# Reading a minibinder interface on an ABM domain-containing protein

The starting design was an 85-residue helical minibinder set against an ABM domain-containing protein from leotiomyceta. Every structure and binding effect described here was computed, and none was measured.

Target sequence: MSVEPYIILAIISPKLEKFDEVFGLLDGLIKGVKDKEPDCELFQAHREVNLQSGPEEIFMIERFKDIEAVVFHQKNPAFLAFGEAVTKGNLLTKPLFIKVIQPVKGFARA

Starting design: MKYEELMERVKRVVDEVKEMGDPNAIVQLSQLINALDNAELMVEKVAEKNGLDAEEAVEVVREHKEEIREFLFEEMDKVAEELKQ

Co-folded model of the target and the binder:
């Protein structure tokens, strides 16, 4: 049975004065994913290196073995806690931007 | 408004999301779950598809947050099963 990975590309858009708070919340999220999600193959937060006007955004690149791993991620208490903190605190300028994608061209080195 | 009335409207939104027929449905359901931490936002998302008395609906969401979350988790599982076909 051939199962293709799911890549989630997400953009987190903190309010200007809330960047450090949101960035700090990622530590708990990343730890919870690393500890509880063996089928999450990659989970990285990226900062922009080419400054733009407006508040800095955080880019998540996440890889999941299959669709079950994606669902399991949505139910992880660490993920729910991140969502709760962000929503109750009104920490973002806009909703999370999320795209579910799969590789179609290119390569990855071993 | 009673919980049953709210849930009928929530189910309509869920049904529309599930009609997408792709993994984005799981993401949309997850966003509804995240909205439960702000009952006004949850009601806003539901009201876009339905007519609601917002003040009464917000109270019902707050009182039944866990039940609504469990329902949305179950719907995610169904979407994942359908995608495996």
């Amino acid at each position: 049975m051939s199962v293709e990975p799911y890549i989630i590309l997400a953009i987190i858009s903190p309010k200007l004065e809330k960047f450090d708070e949101v960035f700090g919340l990622l530590d708990g999220l990343i730890k919870g994913v690393k500890d509880k999600e063996p089928d999450c193959e990659l989970f990285q937060a990226h900062r922009e290196v080419n400054l733009q006007s407006g508040p800095e955004e955080i880019f998540m690149i996440e890889r999941f073995k299959d669709i079950e791993a994606v669902v399991f991620h949505q139910k992880n208490p660490a993920f729910l806690a991140f969502g709760e903190a962000v929503t109750k605190g009104n920490l973002l300028t806009k909703p999370l931007f999320i795209k579910v994608i799969q590789p179609v061209k290119g390569f990855a080195r071993a | 408004m009673k919980y049953e009335e709210l849930m009928e409207r929530v189910k309509r939104v869920v049904d529309e999301v599930k009609e997408m027929g792709d993994p984005n449905a799981i993401v949309q359901l997850s966003q509804l779950i995240n909205a439960l931490d702000n009952a006004e936002l949850m009601v806003e998302k539901v009201a876009e598809k339905n007519g609601l008395d917002a003040e009464e609906a917000v109270e019902v969401v707050r009182e039944h947050k866990e039940e609504i979350r469990e329902f949305l988790f179950e719907e995610m599982d169904k979407v994942a099963e359908e995608l495996k076909q």

The binder engaged the target through helices 2 and 4. On helix 2, Pro23, Ile26 and Val27 covered a hydrophobic patch formed by the target's Tyr6, Ile67, Val71, Ile98 and Val100, while Ser30 hydrogen-bonded to target Gln74. On helix 4, Phe73, Met76, Ala80 and Leu83 lay along the target's helical surface, and Asp77 and Lys84 formed salt bridges with target Lys75 and Glu68, respectively.

Each mutant was made from the baseline, meaning the best design so far, and compared with it. Substitutions always refer to the binder.

## 1. D37N

With D37N, computed binding went down. Asp37, on helix 2, had touched the target's Glu84, Thr87 and Lys88, despite sharing Glu84's negative charge. Neutral Asn37 removed that repulsion but kept only the Glu84 contact. Attraction to Lys88 may have been worth more than the repulsion cost.

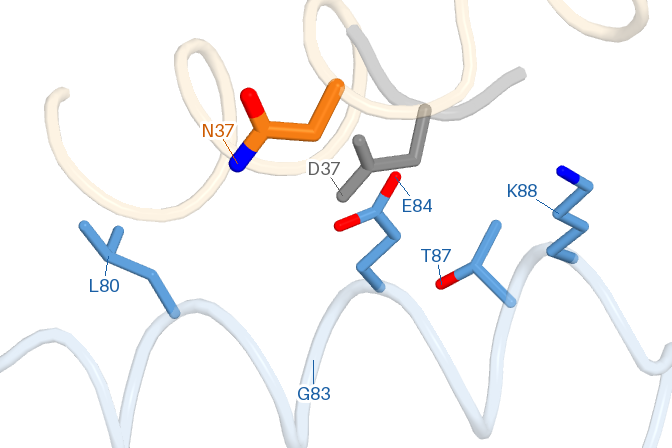
D37N near target Glu84, Thr87 and Lys88, with the old side chain in gray, the new one in orange and target residues in blue. Dashes in these pictures mark polar contacts in a single prediction; some don't hold up in repeat predictions, and the text doesn't count them.

## 2. K84I

K84I ranked far worse. Isoleucine still touched the target's Ile67 and Glu68 from helix 4, but could not replace the lysine's salt bridge to Glu68. The charge pair therefore seemed to be this position's main contribution.

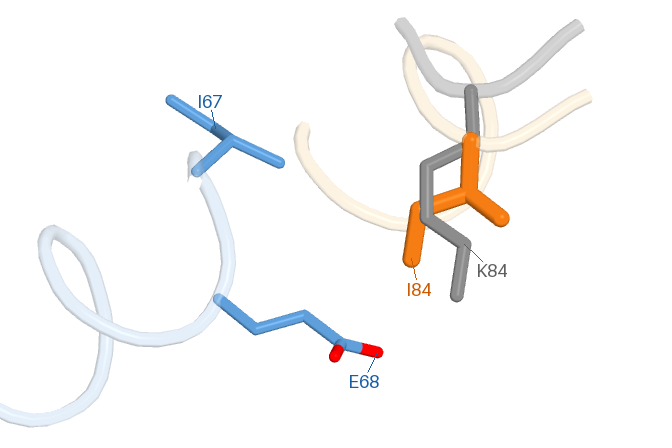
K84I beside target Ile67 and Glu68.

## 3. A80S

The A80S mutant came out behind in the prediction. Ala80, on helix 4, had rested against target Ile67, whereas serine only grazed Ile67, Glu68 and Val71. A hydroxyl was probably a poor match for this largely nonpolar spot.

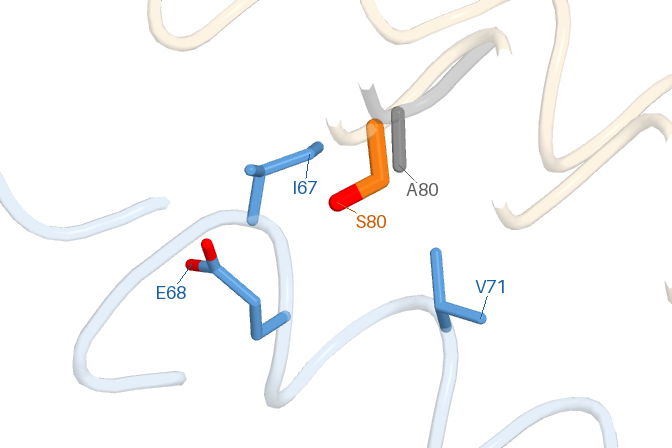
A80S with target Ile67, Glu68 and Val71.

## 4. S30D/F73E

Computed binding fell sharply for S30D/F73E, and the binder could not be placed reliably. In the baseline, Ser30 had hydrogen-bonded to target Gln74, and Phe73 had lain against target Lys75 and Leu80. Carboxylates are costly to bury, and either or both could have been responsible.

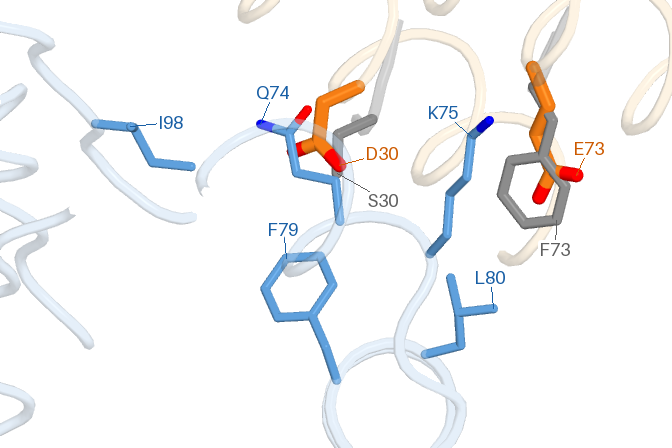
S30D/F73E with target Gln74, Lys75, Phe79 and Leu80.

## 5. S30G/N34F

S30G/N34F came out ahead in the prediction and became the baseline. On helix 2, Gly30 gave up the hydrogen bond to target Gln74. One turn along, Asn34 had only skimmed the target, but Phe34 settled against its Phe79, Leu80, Gly83 and Leu96. Binder Asn24 also gained a hydrogen bond to the backbone of target Val100.

Glycine has no side chain, so target Gly83 plausibly left room for a ring among hydrophobic neighbors. The pairing left each substitution's share uncertain.

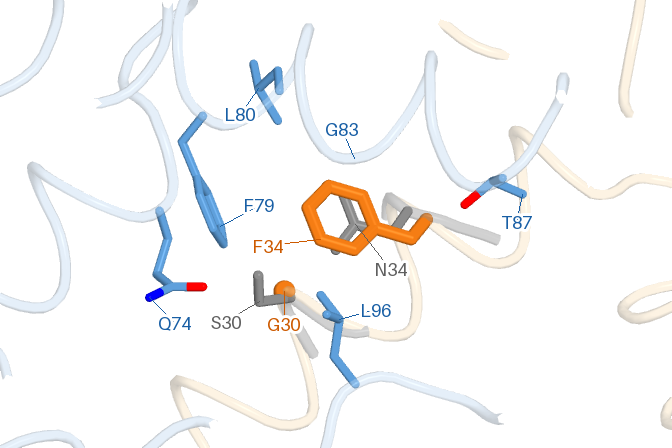
S30G/N34F with target Gln74, Phe79, Leu80, Gly83 and Leu96.

## 6. I26A/R69K

The I26A/R69K mutant ranked far worse, and its binding mode became uncertain. Binder Ile26 had covered target Ile67 and Val71, while Arg69, on helix 4, had only brushed target Leu80. Shortening the isoleucine was the likelier cause, though it was not tested alone.

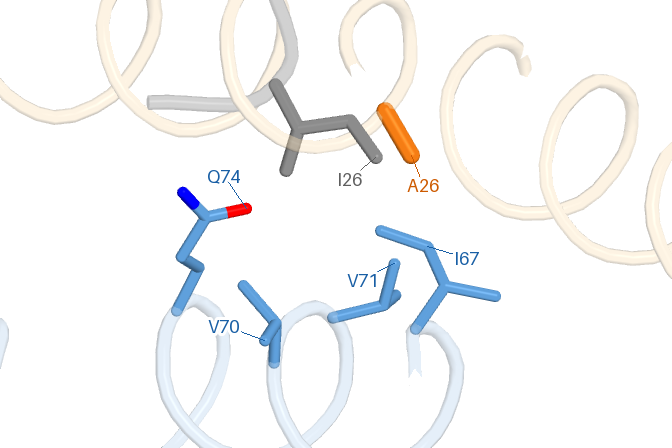
I26A with target Ile67, Val70, Val71 and Gln74.

## 7. N24D/A80F

N24D/A80F finished far behind in the prediction, with no dependable placement on the target. Aspartate lacks the side-chain hydrogen-bond donor that Asn24 may have offered the backbone of target Val100. Phenylalanine may also have been too bulky for Ala80's place against target Ile67.

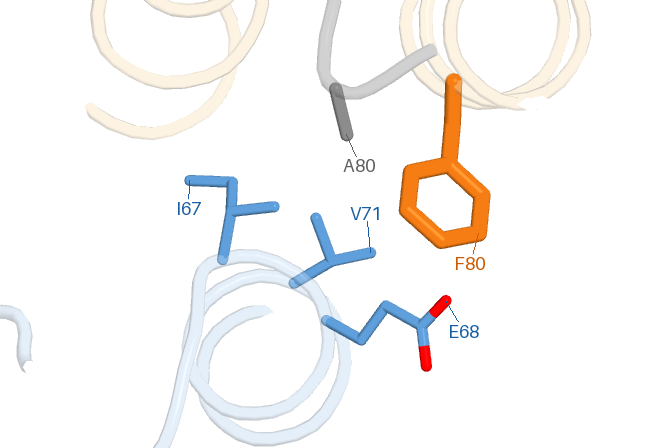
A80F near target Ile67, Glu68 and Val71.

## 8. I33N

I33N lowered computed binding. Both the old and new side chains on helix 2 made only glancing contact with target Leu80. However, neighboring Phe34 lost its contact with Leu80, and binder Lys65 lost a salt bridge to target Glu84. This suggested an indirect effect, perhaps through the binder's own packing.

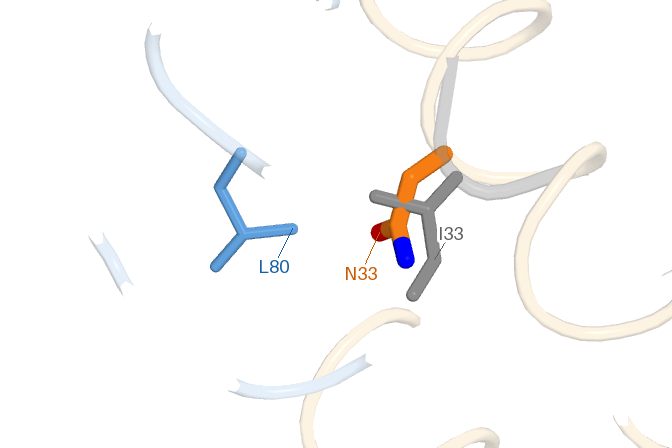
I33N beside target Leu80.

## 9. D77E/A80V

D77E/A80V ranked far worse and yielded no trustworthy model of the complex. Glutamate kept the charge that had paired Asp77 with target Lys75 but lengthened the side chain. Valine added branching where Ala80 had met target Ile67. Either change might have upset the close fit of helix 4.

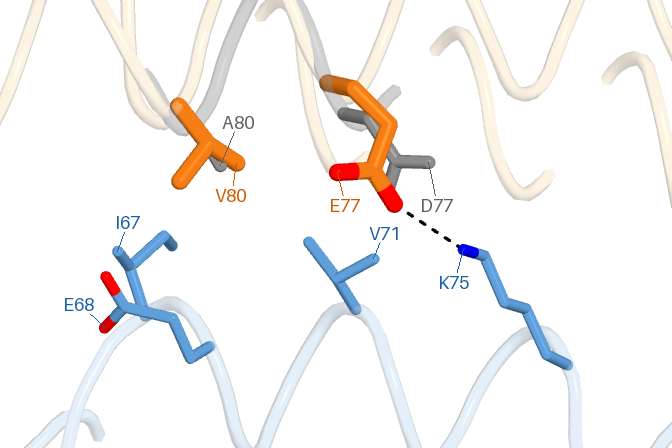
D77E/A80V with target Ile67, Glu68, Val71 and Lys75.

## 10. L83I

For L83I, computed binding went up, and the substitution was carried forward. Like leucine, isoleucine touched target Ile67 from helix 4. Elsewhere, binder Gln31 gained contacts with target Leu96 and Ile98, while Pro23, Asn24 and Asn38 lost contacts with target Ile67, Val100 and Thr87, respectively. The altered branching may have reseated the binder, though the contacts gave no clear reason for the gain.

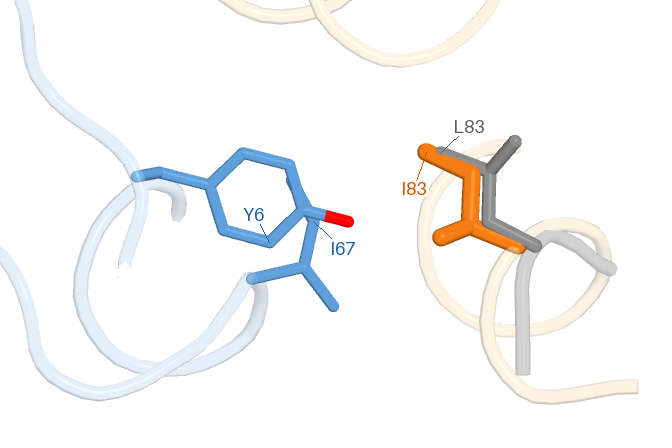
L83I with target Tyr6 and Ile67.

## 11. D37E/D77S

The D37E/D77S mutant fell far behind in the prediction and could not be positioned with confidence. Serine removed the charge that had paired with target Lys75, while glutamate put a longer acidic side chain near target Glu84. Lost attraction and added repulsion could both have contributed.

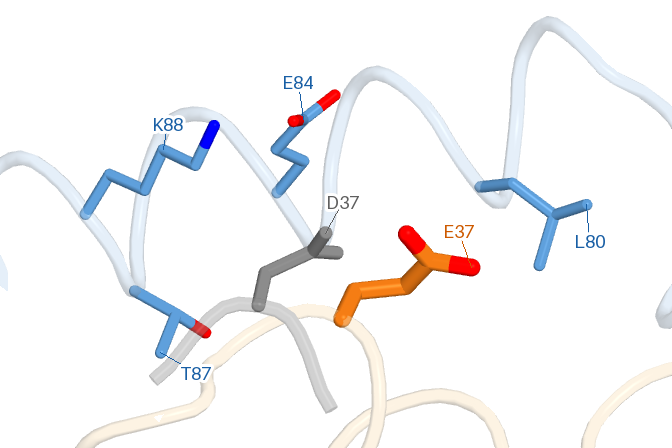
D37E near target Glu84, Thr87 and Lys88.

## 12. I33V/M42F

I33V/M42F ranked better and became the baseline. Val33 only grazed target Leu80, as isoleucine had, and position 42, on helix 3, made no consistent target contact before or after. The interface did not explain the gain, which might have come from packing within the binder.

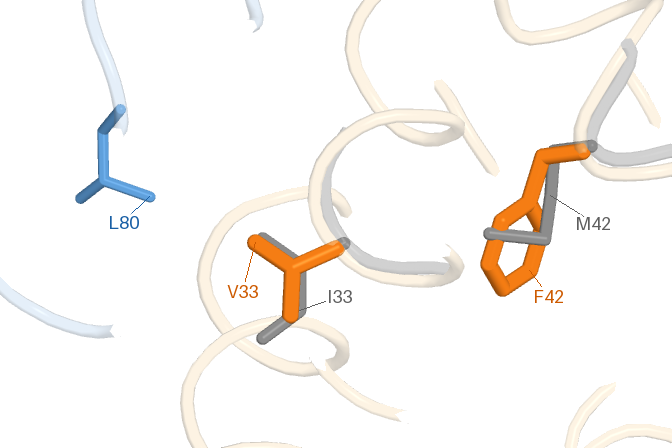
I33V/M42F, shown with target Leu80.

## 13. I26L/D77A

With I26L/D77A, computed binding dropped steeply. Leu26 still met target Ile67 and Val71 and gained a backbone hydrogen bond to Gln74, but Ala77 lost the salt bridge to target Lys75. Binder Val27 also slipped off target Val100, and Gln31 traded its packing against target Leu96 and Ile98 for a hydrogen bond to the Leu96 backbone. The new hydrogen bonds evidently did not compensate.

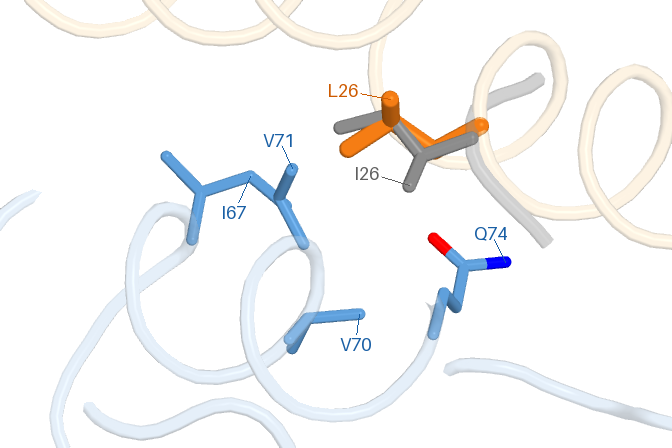
I26L with target Ile67, Val70, Val71 and Gln74.

## 14. D77F

D77F came out behind in the prediction. The salt bridge to target Lys75 disappeared, and the ring found no lasting contact in its place, although binder Phe34 regained target Leu80. As a lone substitution, it gave the clearest evidence that the charge at position 77 mattered.

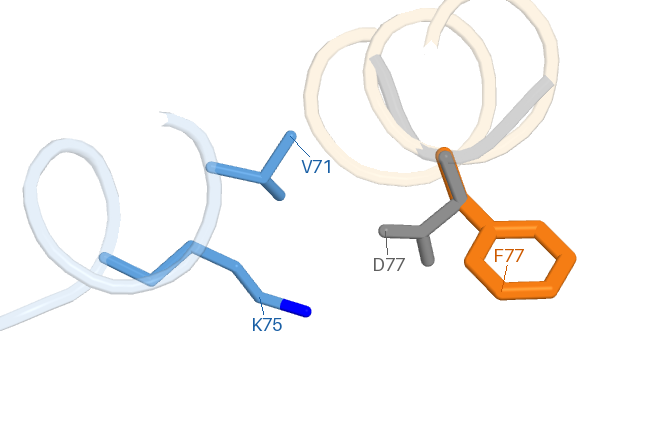
D77F near target Val71 and Lys75.

## 15. F34S

The F34S mutant ranked worse. Phe34 had lain against target Phe79, Gly83 and Leu96, whereas serine merely skimmed Gly83 and Thr87. Binder Gln31 also lost contact with Leu96. This supported the idea that the ring had contributed to the gain in mutant 5.

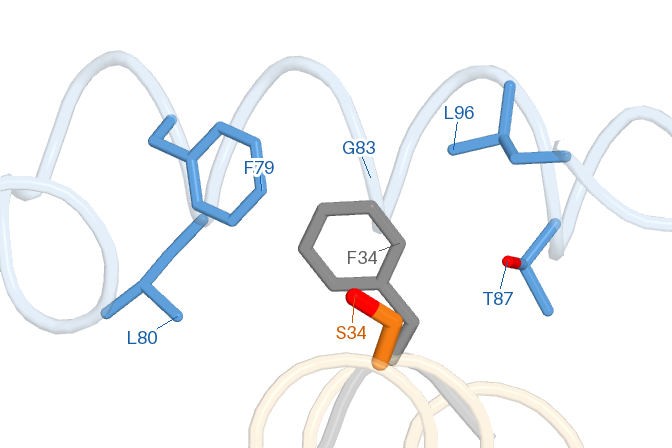
F34S with target Phe79, Gly83, Thr87 and Leu96.

## 16. V33I/F34V

Computed binding went far down for V33I/F34V. The restored Ile33 again only brushed target Leu80. Val34 kept contact with target Gly83 but not Phe79 or Leu96, suggesting that a hydrophobic side chain here also needed reach. The reversal at position 33 may have added to the loss.

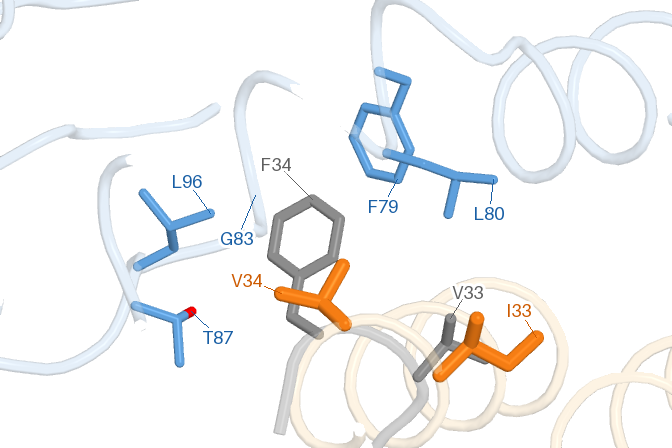
V33I/F34V with target Phe79, Leu80, Gly83 and Leu96.

## 17. I26E/I83L

I26E/I83L ended far behind in the prediction. Glu26 gained a backbone hydrogen bond to target Gln74, but put a charge against hydrophobic Ile67 and Val71, probably at a cost. Leu83 still touched target Ile67 but undid an earlier favorable substitution, and binder Gln31 lost its contacts with target Leu96 and Ile98. Both changes plausibly hurt.

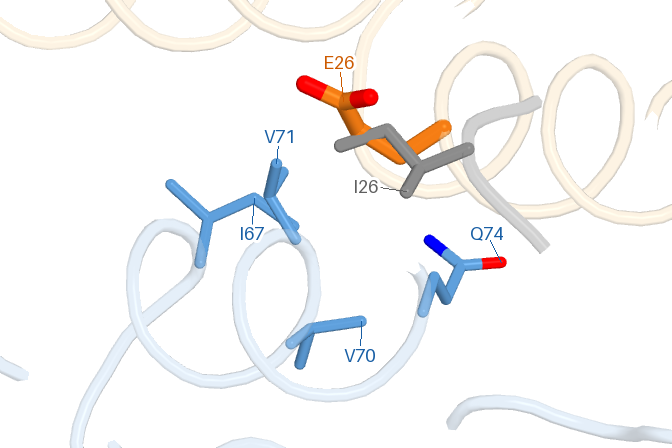
I26E with target Ile67, Val70, Val71 and Gln74.

## 18. L41M/F73L

L41M/F73L ranked far worse. Met41, on helix 3, reached target Thr87, where leucine had made no stable contact. On helix 4, Leu73 kept target Lys75 but lost Leu80, and binder Ala80 came away from target Ile67. The ring may have been needed to span Lys75 and Leu80, although the two substitutions were not separated.

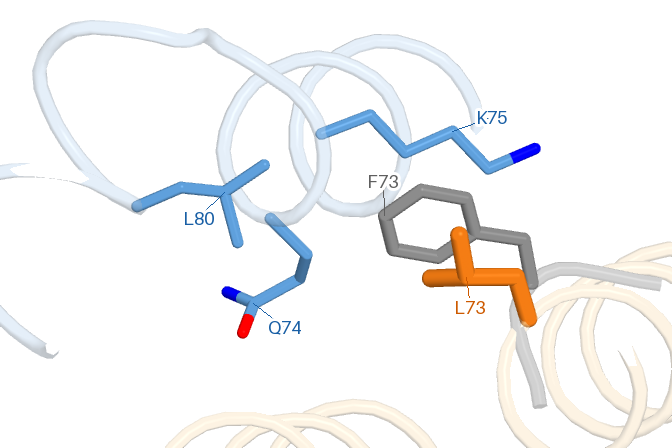
F73L with target Gln74, Lys75 and Leu80.

## The final design and what the target wants

The best design was mutant 12, carrying S30G/I33V/N34F/M42F/L83I. It ranked far better than the start, and its predicted interface was confident.

Final design: MKYEELMERVKRVVDEVKEMGDPNAIVQLGQLVFALDNAELFVEKVAEKNGLDAEEAVEVVREHKEEIREFLFEEMDKVAEEIKQ

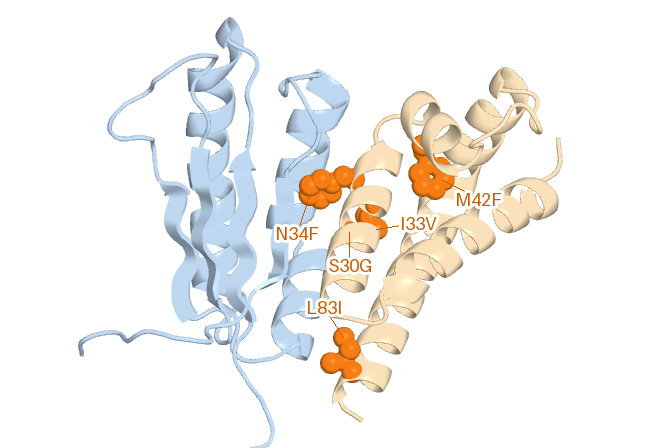
The final complex, with the target in pale blue, the binder in pale orange and side chains that differ from the start as orange spheres.

On helix 2, the predictions favored a large hydrophobic side chain, Phe34, reaching over target Gly83 to Phe79 and Leu96. They also favored Ile26 against target Ile67 and Val71, though its replacements always came with a second substitution. Pro23, Val27 and Gln31 extended the contact across the target's strands.

On helix 4, they favored small, nonpolar Ala80 and branched Ile83 against target Ile67, together with Asp77 and Lys84 as charge partners for target Lys75 and Glu68. Phe73 appeared to suit target Lys75 and Leu80, again on evidence from paired substitutions only.

The changes to avoid, by these predictions, were breaking either salt bridge, shrinking position 34, and making position 33 or 80 polar. Added bulk at 80 and acidic residues at hydrophobic contacts were also suspect. Even an apparent charge clash was not safe to remove, since Asp37 beside target Glu84 ranked better than its neutral counterpart.